# Side-chain replacements in a minibinder against a pyridoxamine 5'-phosphate oxidase domain protein

The target was a pyridoxamine 5'-phosphate oxidase N-terminal domain-containing protein from Nitrososphaerota.

Target sequence: MSAGSTNLSEEELHHLFQFRNLVFLATLSKNGSPHVTPVWAEMVDDLILINTFESSAKNKHIINDKRIALSVVEQNNPYNMVSIKGRVIEQTTEGADEHLKRLAKRYLGLGKYYYRKPDHKRIILKIKPEKIMGLSIHPAFYFLAYSPWNK

Starting minibinder: SIDEEIEAQEAEIMAKLEKMNDKQLKKGGKIVNEMQNDVALFAPMLREAMEDGDEEGTEEVESLIKKRKRRDNKKVLKELDDILEDPDLRN

Predicted starting complex, target first:
């Protein structure tokens, strides 16, 4: 039985991963300490795909402990969000360069990922969601990012 | 410099927002807010450069961010002018 309540449709869940929303990914170090980083992600079928490099802290953590948690809040609508607990079920270099290029285009509109290092072997992390807690409520207006209170 | 250009653009954006009535500000504020959120999308790339301790790479990513800010600020300024000139948004 799910630990939370979810009112997101499958379409609303895919929406959060089809648009340019930052994803905050938690992984576990060897001693169990949480590690949280911002990532780009996409959803393909029922998997969440994240790109990193083999020597990254997050990839090293996942080699030892496959469990992850992530949170996404829709950019420009803070009341559409999801929290997911899941597992990395695959780490692959196959197609990883093209995947990174696709993410750079989606998120930044760039034709390539400008921080490419020859010794960064790119890797795709494929995450299977196991528990999903989502909230979708009435669209909220943003507060002004620049407040006149600084007059 | 590009930094001086961005600073001038941001001052101009603030000046235009300060002229707006409530209807205009709701729309103009959303435009500005969305632009600021778009620049934040560089965070994963910048984080990778900083995690490596790559100062040259970090500067390269920061340069991309500044160029994006300058381009987006030009678009925001035009959209704010459109809001200020829209007769349907005046009280």
């Amino acid at each position: 039985m799910s630990a939370g309540s979810t009112n997101l449709s499958e379409e609303e869940l895919h929406h959060l991963f089809q648009f340019r929303n930052l994803v905050f990914l938690a992984t576990l170090s060897k001693n169990g300490s949480p590690h949280v980083t911002p990532v780009w992600a996409e959803m393909v079928d029922d998997l969440i795909l994240i790109n990193t490099f083999e020597s990254s802290a997050k990839n090293k953590h996942i080699i030892n402990d496959k469990r992850i948690a992530l949170s996404v809040v829709e950019q420009n609508n803070p009341y559409n969000m999801v929290s997911i607990k899941g597992r990395v079920i695959e780490q692959t270099t196959e197609g990883a360069d093209e995947h990174l290029k696709r993410l750079a285009k989606r998120y930044l509109g760039l034709g390539k990922y400008y921080y490419r290092k020859p010794d960064h072997k790119r890797i795709i992390l494929k995450i299977k969601p196991e528990k999903i807690m989502g909230l979708s409520i009435h669209p909220a207006f943003y507060f002004l990012a620049y407040s006149p209170w600084n007059k | 410099s590009i930094d001086e250009e961005i600073e001038a653009q941001e001052a101009e954006i603030m000046a235009k927002l300060e002229k707006m009535n409530d209807k205009q500000l709701k729309k103009g504020g959303k435009i500005v807010n969305e632009m600021q959120n778009d620049v934040a999308l560089f965070a994963p790339m910048l984080r990778e450069a900083m995690e490596d301790g790559d100062e040259e790479g970090t500067e390269e990513v920061e340069s991309l961010i500044k160029k994006r800010k300058r381009r987006d600020n030009k678009k925001v300024l035009k959209e704010l002018d459109d809001i200020l000139e829209d007769p349907d948004l005046r009280n």

All structures and effects here were computed rather than measured, with each effect drawn from a comparison of predicted interfaces.

## Step 1: G29->A

The replacement G29->A was expected to leave affinity essentially unchanged, so the starting design remained the parent. Position 29 lay in the binder's second helix, where neither glycine nor alanine made steady contact with the target. Alanine generally suits a helix better than glycine, but its methyl group added nothing to this interface.

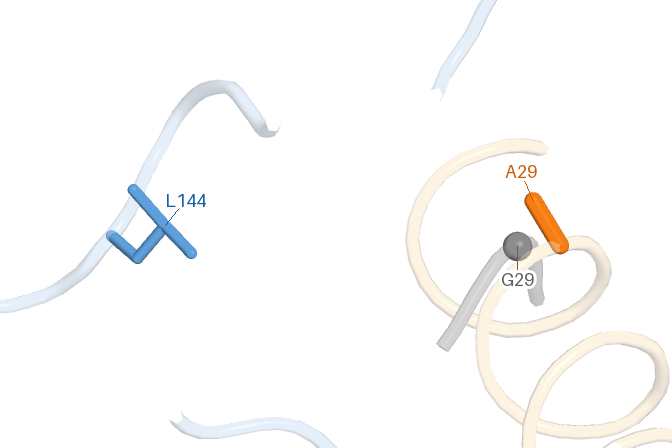
G29->A near target L144, with the old side chain in gray, the new one in orange and the target in blue. Only one of the repeated predictions is pictured each time, with dashes for its possible hydrogen bonds; the discussion ignores those that don't recur across predictions.

## Step 2: R47->E

R47->E was expected to enhance affinity, and this design became the parent. In helix 2, the arginine had packed against target P38. Glutamate kept that contact, added packing against target T37 and formed a salt bridge with target K58. The charge reversal probably helped by placing an acid, rather than another positive group, within reach of that lysine.

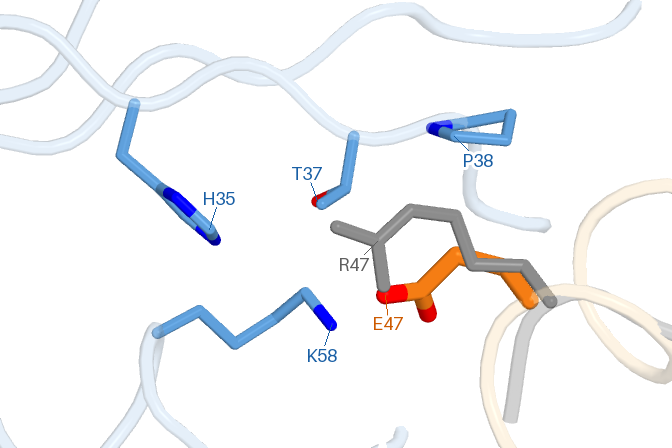
R47->E with target H35, T37, P38 and K58.

## Step 3: L41->I

Affinity was expected to fall with L41->I, and the parent was kept. This helix 2 leucine had rested against target R20, L22 and Q75. Isoleucine retained R20 and the backbone hydrogen bond to target W40, but traded L22 and Q75 for Y107 and L108. Elsewhere, binder M45 gained contact with target Y114, while binder R68 came near the similarly charged target R20. Isoleucine branches closer to the backbone than leucine does, so the cost may have come from shape rather than hydrophobicity.

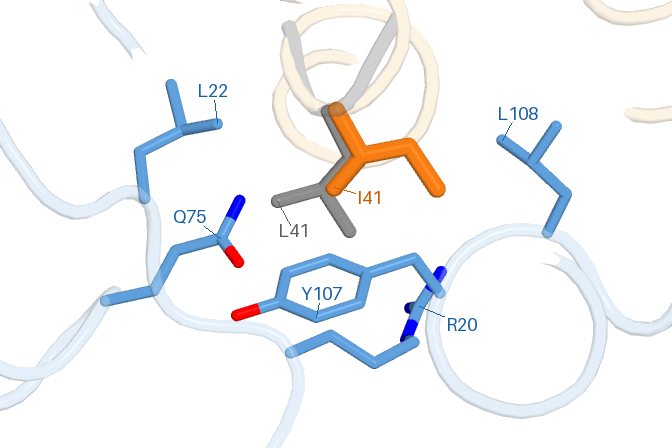
L41->I with target R20, L22, Q75, Y107 and L108.

## Step 4: F42->L

F42->L was expected to reduce affinity sharply and was discarded. Both side chains packed against target L108 from helix 2, so the contacts alone did not explain the size of the loss. Binder R68 also came close to target R20 and L108, and binder D54 stopped packing against target Y115. One possibility is that the broad aromatic ring filled the space beside L108 in a way the smaller leucine could not.

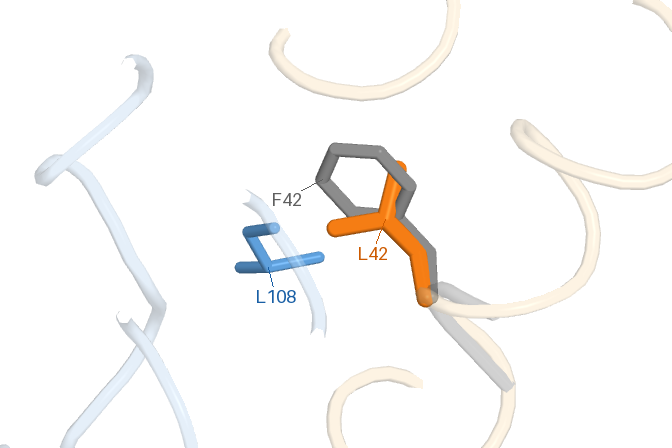
F42->L with target L108.

## Step 5: L17->K

With L17->K, no appreciable change in affinity was expected, and the parent stayed. The leucine, in helix 1, had leaned on target W149. Lysine preserved that packing and added a hydrogen bond to the tryptophan's backbone, while binder E34 lost contact with target N76. The hydrocarbon portion of lysine could apparently stand in for leucine, but the extra bond brought no net benefit.

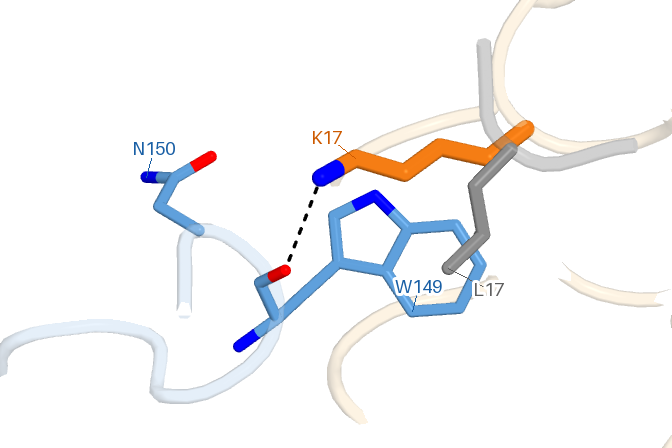
L17->K with target W149 and N150.

## Step 6: E18->K/E34->K/E48->L

A large reduction in affinity was expected from E18->K/E34->K/E48->L, which was not carried forward. In helix 1, K18 gave up the glutamate's salt bridge to target K151. In helix 2, K34 lost the packing against target N76 and put a positive charge near target R20.

E48, also in helix 2, had packed against target F53 and Y115, hydrogen-bonded to Y113 and formed a salt bridge with R122. Leucine kept only F53, and binder D52 lost its hydrogen bond to target Y115. Removing three acids that faced the target was plausibly costly, though their shares could not be separated.

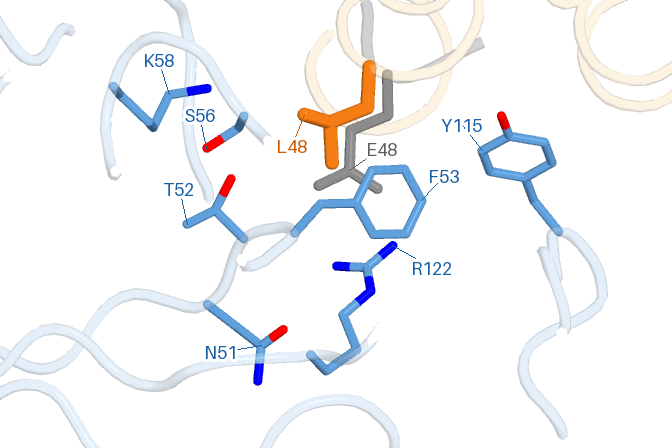
E48->L with target F53, Y115, R122 and neighboring residues.

## Step 7: K26->M/E48->V/A49->Y

The helix 2 replacements K26->M/E48->V/A49->Y were expected to reduce affinity greatly, so the parent was retained. M26 only grazed target W149 and N150. V48, like leucine before it, held on to target F53 but could offer nothing polar to Y113 or R122. Where A49 had sat against target Y115, tyrosine reached R116 and K117 instead. Binder M45 shifted from target Y115 to W40, and binder D52 lost its bond to Y115. The combination appeared to loosen the binder's hold around that tyrosine.

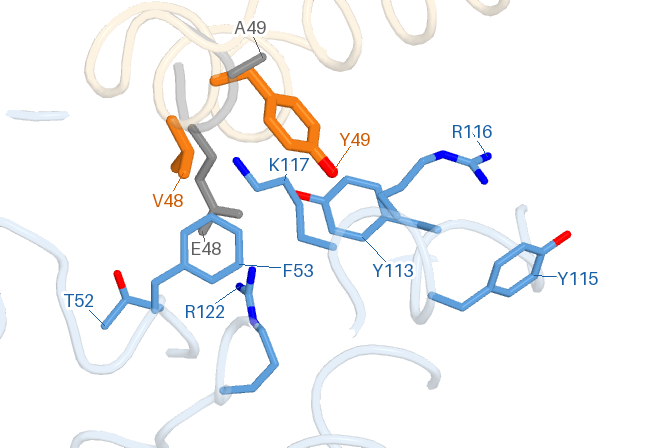
E48->V/A49->Y with target F53, Y113, Y115, R116, K117 and R122.

## Step 8: E34->D/F42->E/A43->M

E34->D/F42->E/A43->M was expected to reduce affinity substantially and was set aside. All three helix 2 positions kept their target partners: N76 for D34, L108 for E42 and P38 for M43. However, binder R68 lost its hydrogen bond to the backbone of target L108. A carboxylate is a poor companion for leucine, and step 4 had already shown position 42 to be sensitive. E42 was therefore a reasonable suspect, although it was not tested alone.

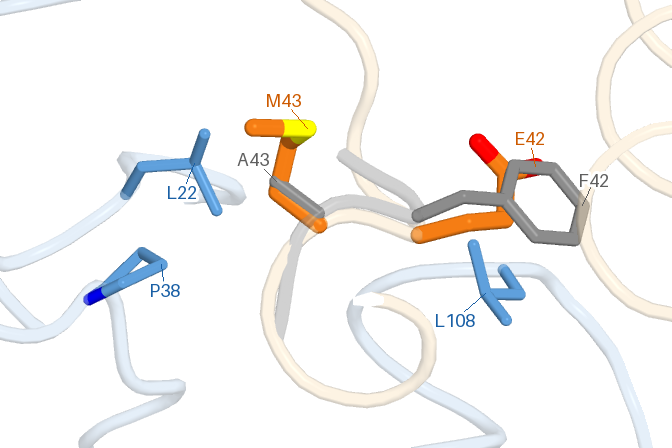
F42->E/A43->M with target L22, P38 and L108.

## Step 9: D54->M

Affinity was expected to hold about steady with D54->M, leaving the parent in place. From the loop after helix 2, the aspartate had hydrogen-bonded to and packed against target Y115, and had formed a salt bridge with target K117. Methionine made no lasting contact at all. These interactions seemed dispensable, perhaps because water competes well for polar groups on a loop.

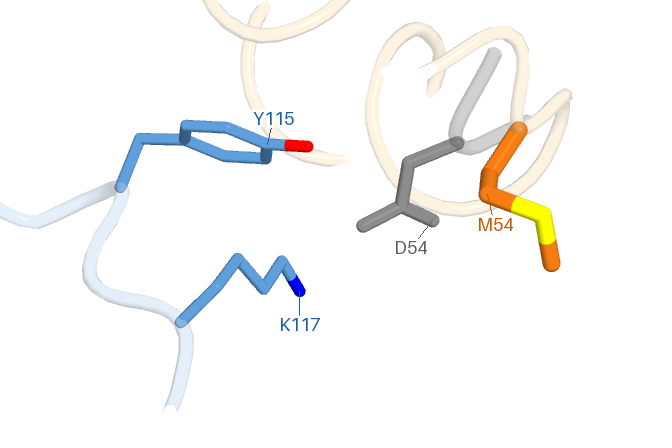
D54->M with target Y115 and K117.

## Step 10: G29->A

G29->A, now made on the parent carrying E47, was again expected to be neutral for affinity and was not adopted. The helix 2 glycine had only brushed target W149, and alanine had no steady partner. Binder D54 lost its packing against target Y115, which suggested that the same loss in steps 3, 4 and 6 had not driven those outcomes.

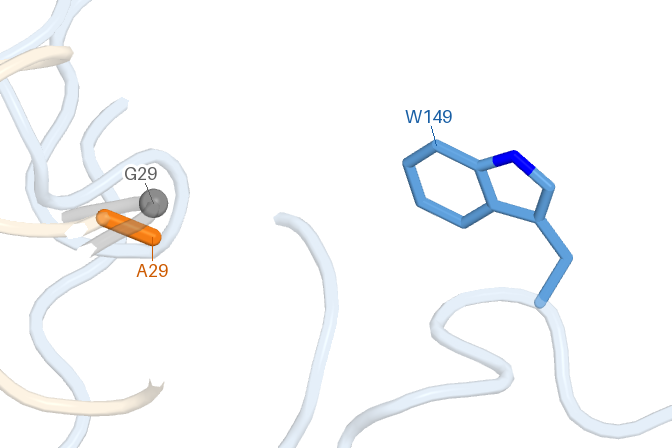
G29->A with target W149.

## Step 11: A49->W

The replacement A49->W was expected to reduce affinity, and the parent stood. Tryptophan kept the alanine's contact with target Y115 and extended from helix 2 to R116 and K117. At the same time, two hydrogen bonds disappeared, from binder E48 to target Y113 and from binder D52 to target Y115. The bulky ring probably disturbed its polar neighbors, costing more than its added packing supplied.

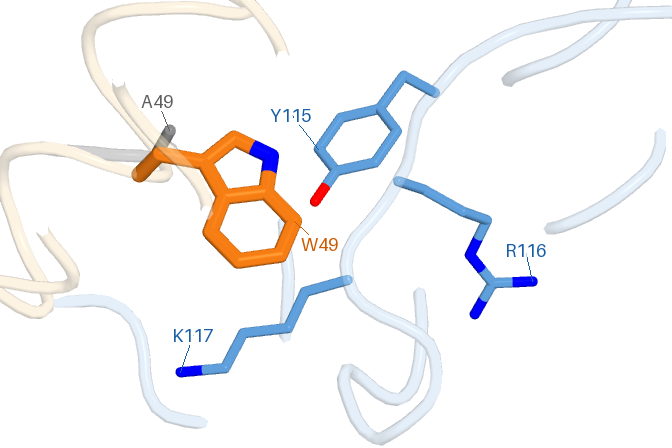
A49->W with target Y115, R116 and K117.

## Step 12: K26->R/Q36->H/E47->P

Lower affinity was expected for K26->R/Q36->H/E47->P, so these helix 2 replacements were dropped. R26 made only a glancing contact with target K151, and position 36 had no steady partner before or after. P47 still touched target P38 but surrendered T37 and the salt bridge to K58, while binder D52 lost its bond to target Y115. Proline was the likeliest cause, since it undid the contacts gained in step 2 and tends to distort helices, but it was not isolated.

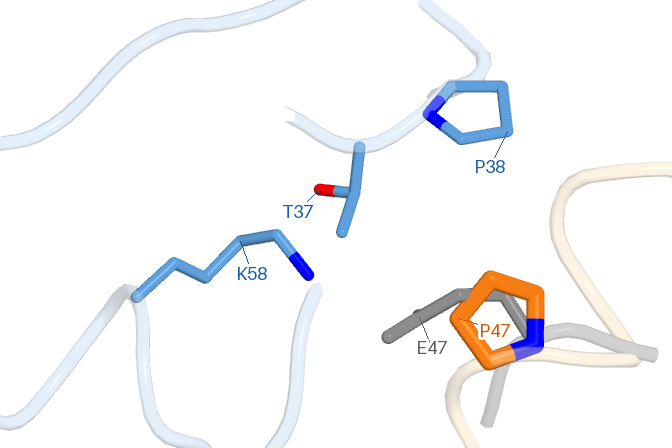
E47->P with target T37, P38 and K58.

## Step 13: K26->I/E59->K/R71->K

K26->I/E59->K/R71->K was expected to enhance affinity, and all three replacements passed into the new parent. Position 26 lay in helix 2 and the others in helix 3, and none made steady contact with the target before or after. Binder N33 gained a hydrogen bond to target N76 as binder E34 stopped packing against it. A subtle adjustment of the helices may have been responsible, but the contacts gave no clear explanation, and no single replacement could be credited.

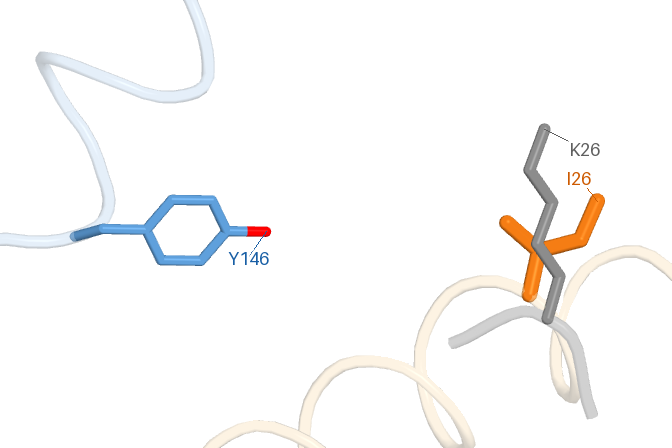
K26->I with target Y146.

## Step 14: E10->D/E56->D/E62->K

Little change in affinity was expected from E10->D/E56->D/E62->K, and the step 13 parent remained. Position 10 in helix 1 and positions 56 and 62 in helix 3 had no stable target partners in either design. Shortening two acids and reversing the charge of a third was tolerated, presumably because they lay outside the interface.

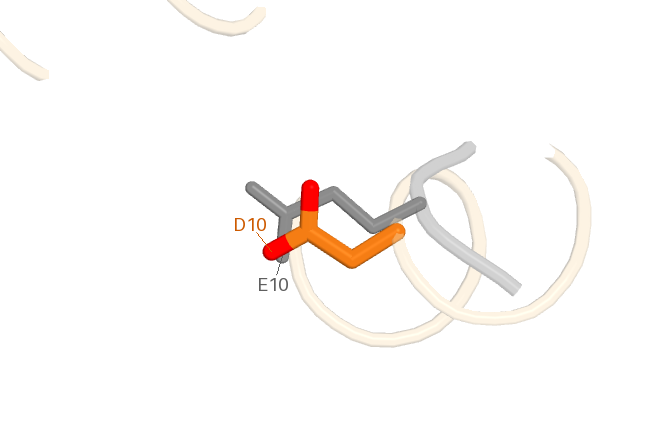
E10->D, with no target residue close enough to be drawn.

## Step 15: D38->Y/F42->Y/R68->N

D38->Y/F42->Y/R68->N was expected to reduce affinity steeply and was rejected. In helix 2, Y38 exchanged the aspartate's salt bridge with target R20 for packing against R20 and L108, plus a hydrogen bond to the L108 backbone. Y42 still packed against target L108. In helix 3, the shorter N68 lost the arginine's bond to that backbone, along with its like-charge approach to R20. The new contacts evidently did not compensate. The lost salt bridge, the lost arginine bond and the added hydroxyl at position 42 could each have contributed.

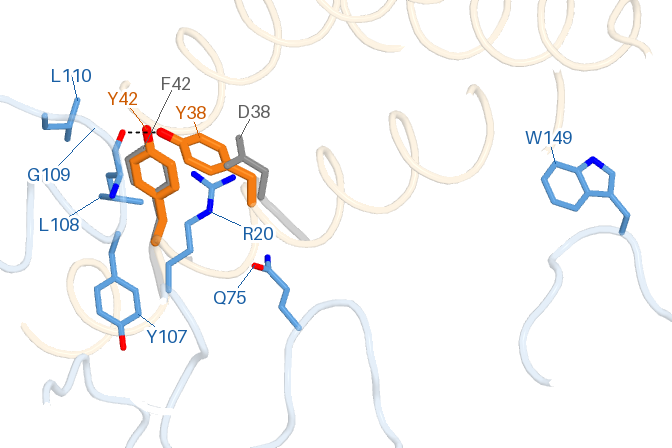
D38->Y/F42->Y with target R20, Y107, L108 and neighboring residues.

## Step 16: L41->F/M45->F/D52->P

For L41->F/M45->F/D52->P, all in helix 2, affinity was expected to drop markedly, and the parent was unchanged. F41 kept the leucine's contacts and added target Q75. F45 retained target Y113 but exchanged Y115 for W40 and L108. P52 lost the aspartate's hydrogen bonds to target Y115 and H120. Binder N33 and N37 also lost their bonds to target N76, and binder E48 stopped packing against target Y115. Two rigid rings and a proline may together have unseated the helix, since contacts suffered at both ends of its binding face.

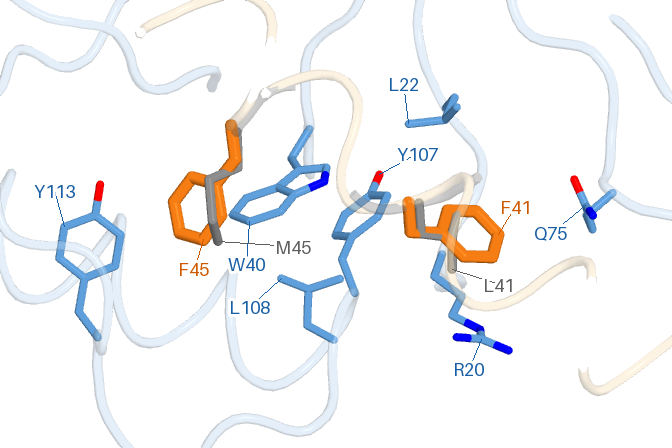
L41->F/M45->F with target R20, L22, W40, Q75, Y107, L108 and Y113.

## Step 17: E47->D/E48->H/E51->L

E47->D/E48->H/E51->L was expected to reduce affinity by a wide margin and was not kept. D47, one carbon shorter than glutamate, lost the salt bridge to target K58 and scarcely reached T37 and P38. H48 kept target F53 and hydrogen-bonded to R122, but lost the salt bridge and the contacts with Y113 and Y115. L51 gave up packing against target S56 and a hydrogen bond to the A57 backbone. This stretch of helix 2 seemed to need both the reach and the charge of glutamate, though the three effects were not separated.

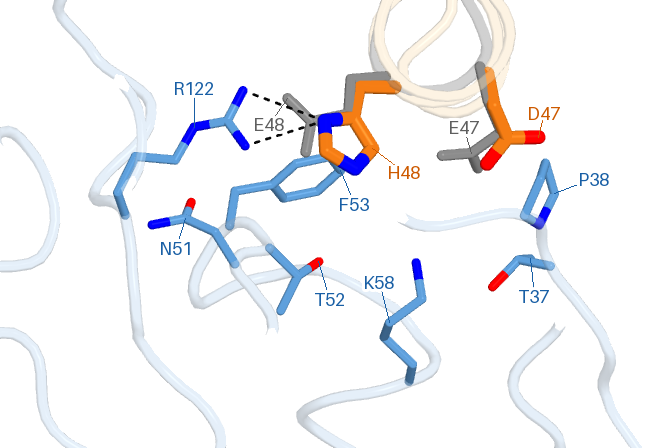
E47->D/E48->H with target T37, P38, F53, K58 and R122.

## The resulting design

The best design was the parent from step 13, carrying K26->I/R47->E/E59->K/R71->K. It was expected to have enhanced affinity over the starting design, and its interface was predicted with confidence.

Final sequence: SIDEEIEAQEAEIMAKLEKMNDKQLIKGGKIVNEMQNDVALFAPMLEEAMEDGDEEGTKEVESLIKKRKRKDNKKVLKELDDILEDPDLRN

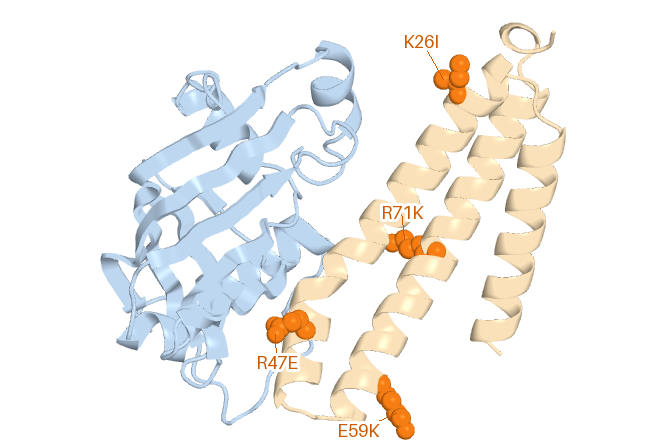
The final complex, with the target in pale blue, the binder in pale orange and side chains that differ from the start as orange spheres.

## What the predictions favored

Helix 2 carried most of the interface, and the predictions favored a closely fitted hydrophobic center. Binder L41 lay against target R20, L22 and Y107, and binder F42 against target L108; even conservative replacements at these positions lowered predicted affinity. Binder P44, never varied, packed against target L22 and P38 to W40, while binder M45 met target Y113 and Y115. Alanine suited binder position 49 better than tryptophan.

Around this center, the predictions favored acids facing the target's basic residues. The clearest case was glutamate at binder position 47, paired with target K58. The best design also kept E48 for target R122 and Y113, D38 for target R20, and D52 for target Y115 and H120, though these were changed only in combinations. Further hydrogen bonds ran from binder N33 and N37 to target N76, and from binder E51 and R68 to the target's backbone.

Binder positions 17, 29 and 54 tolerated the replacements tried, as did 10, 56 and 62 together. The predictions argued against reshaping L41 or F42 and against adding bulk at position 49. With less certainty, they also disfavored removing the acids of the binding face or introducing new prolines into helix 2.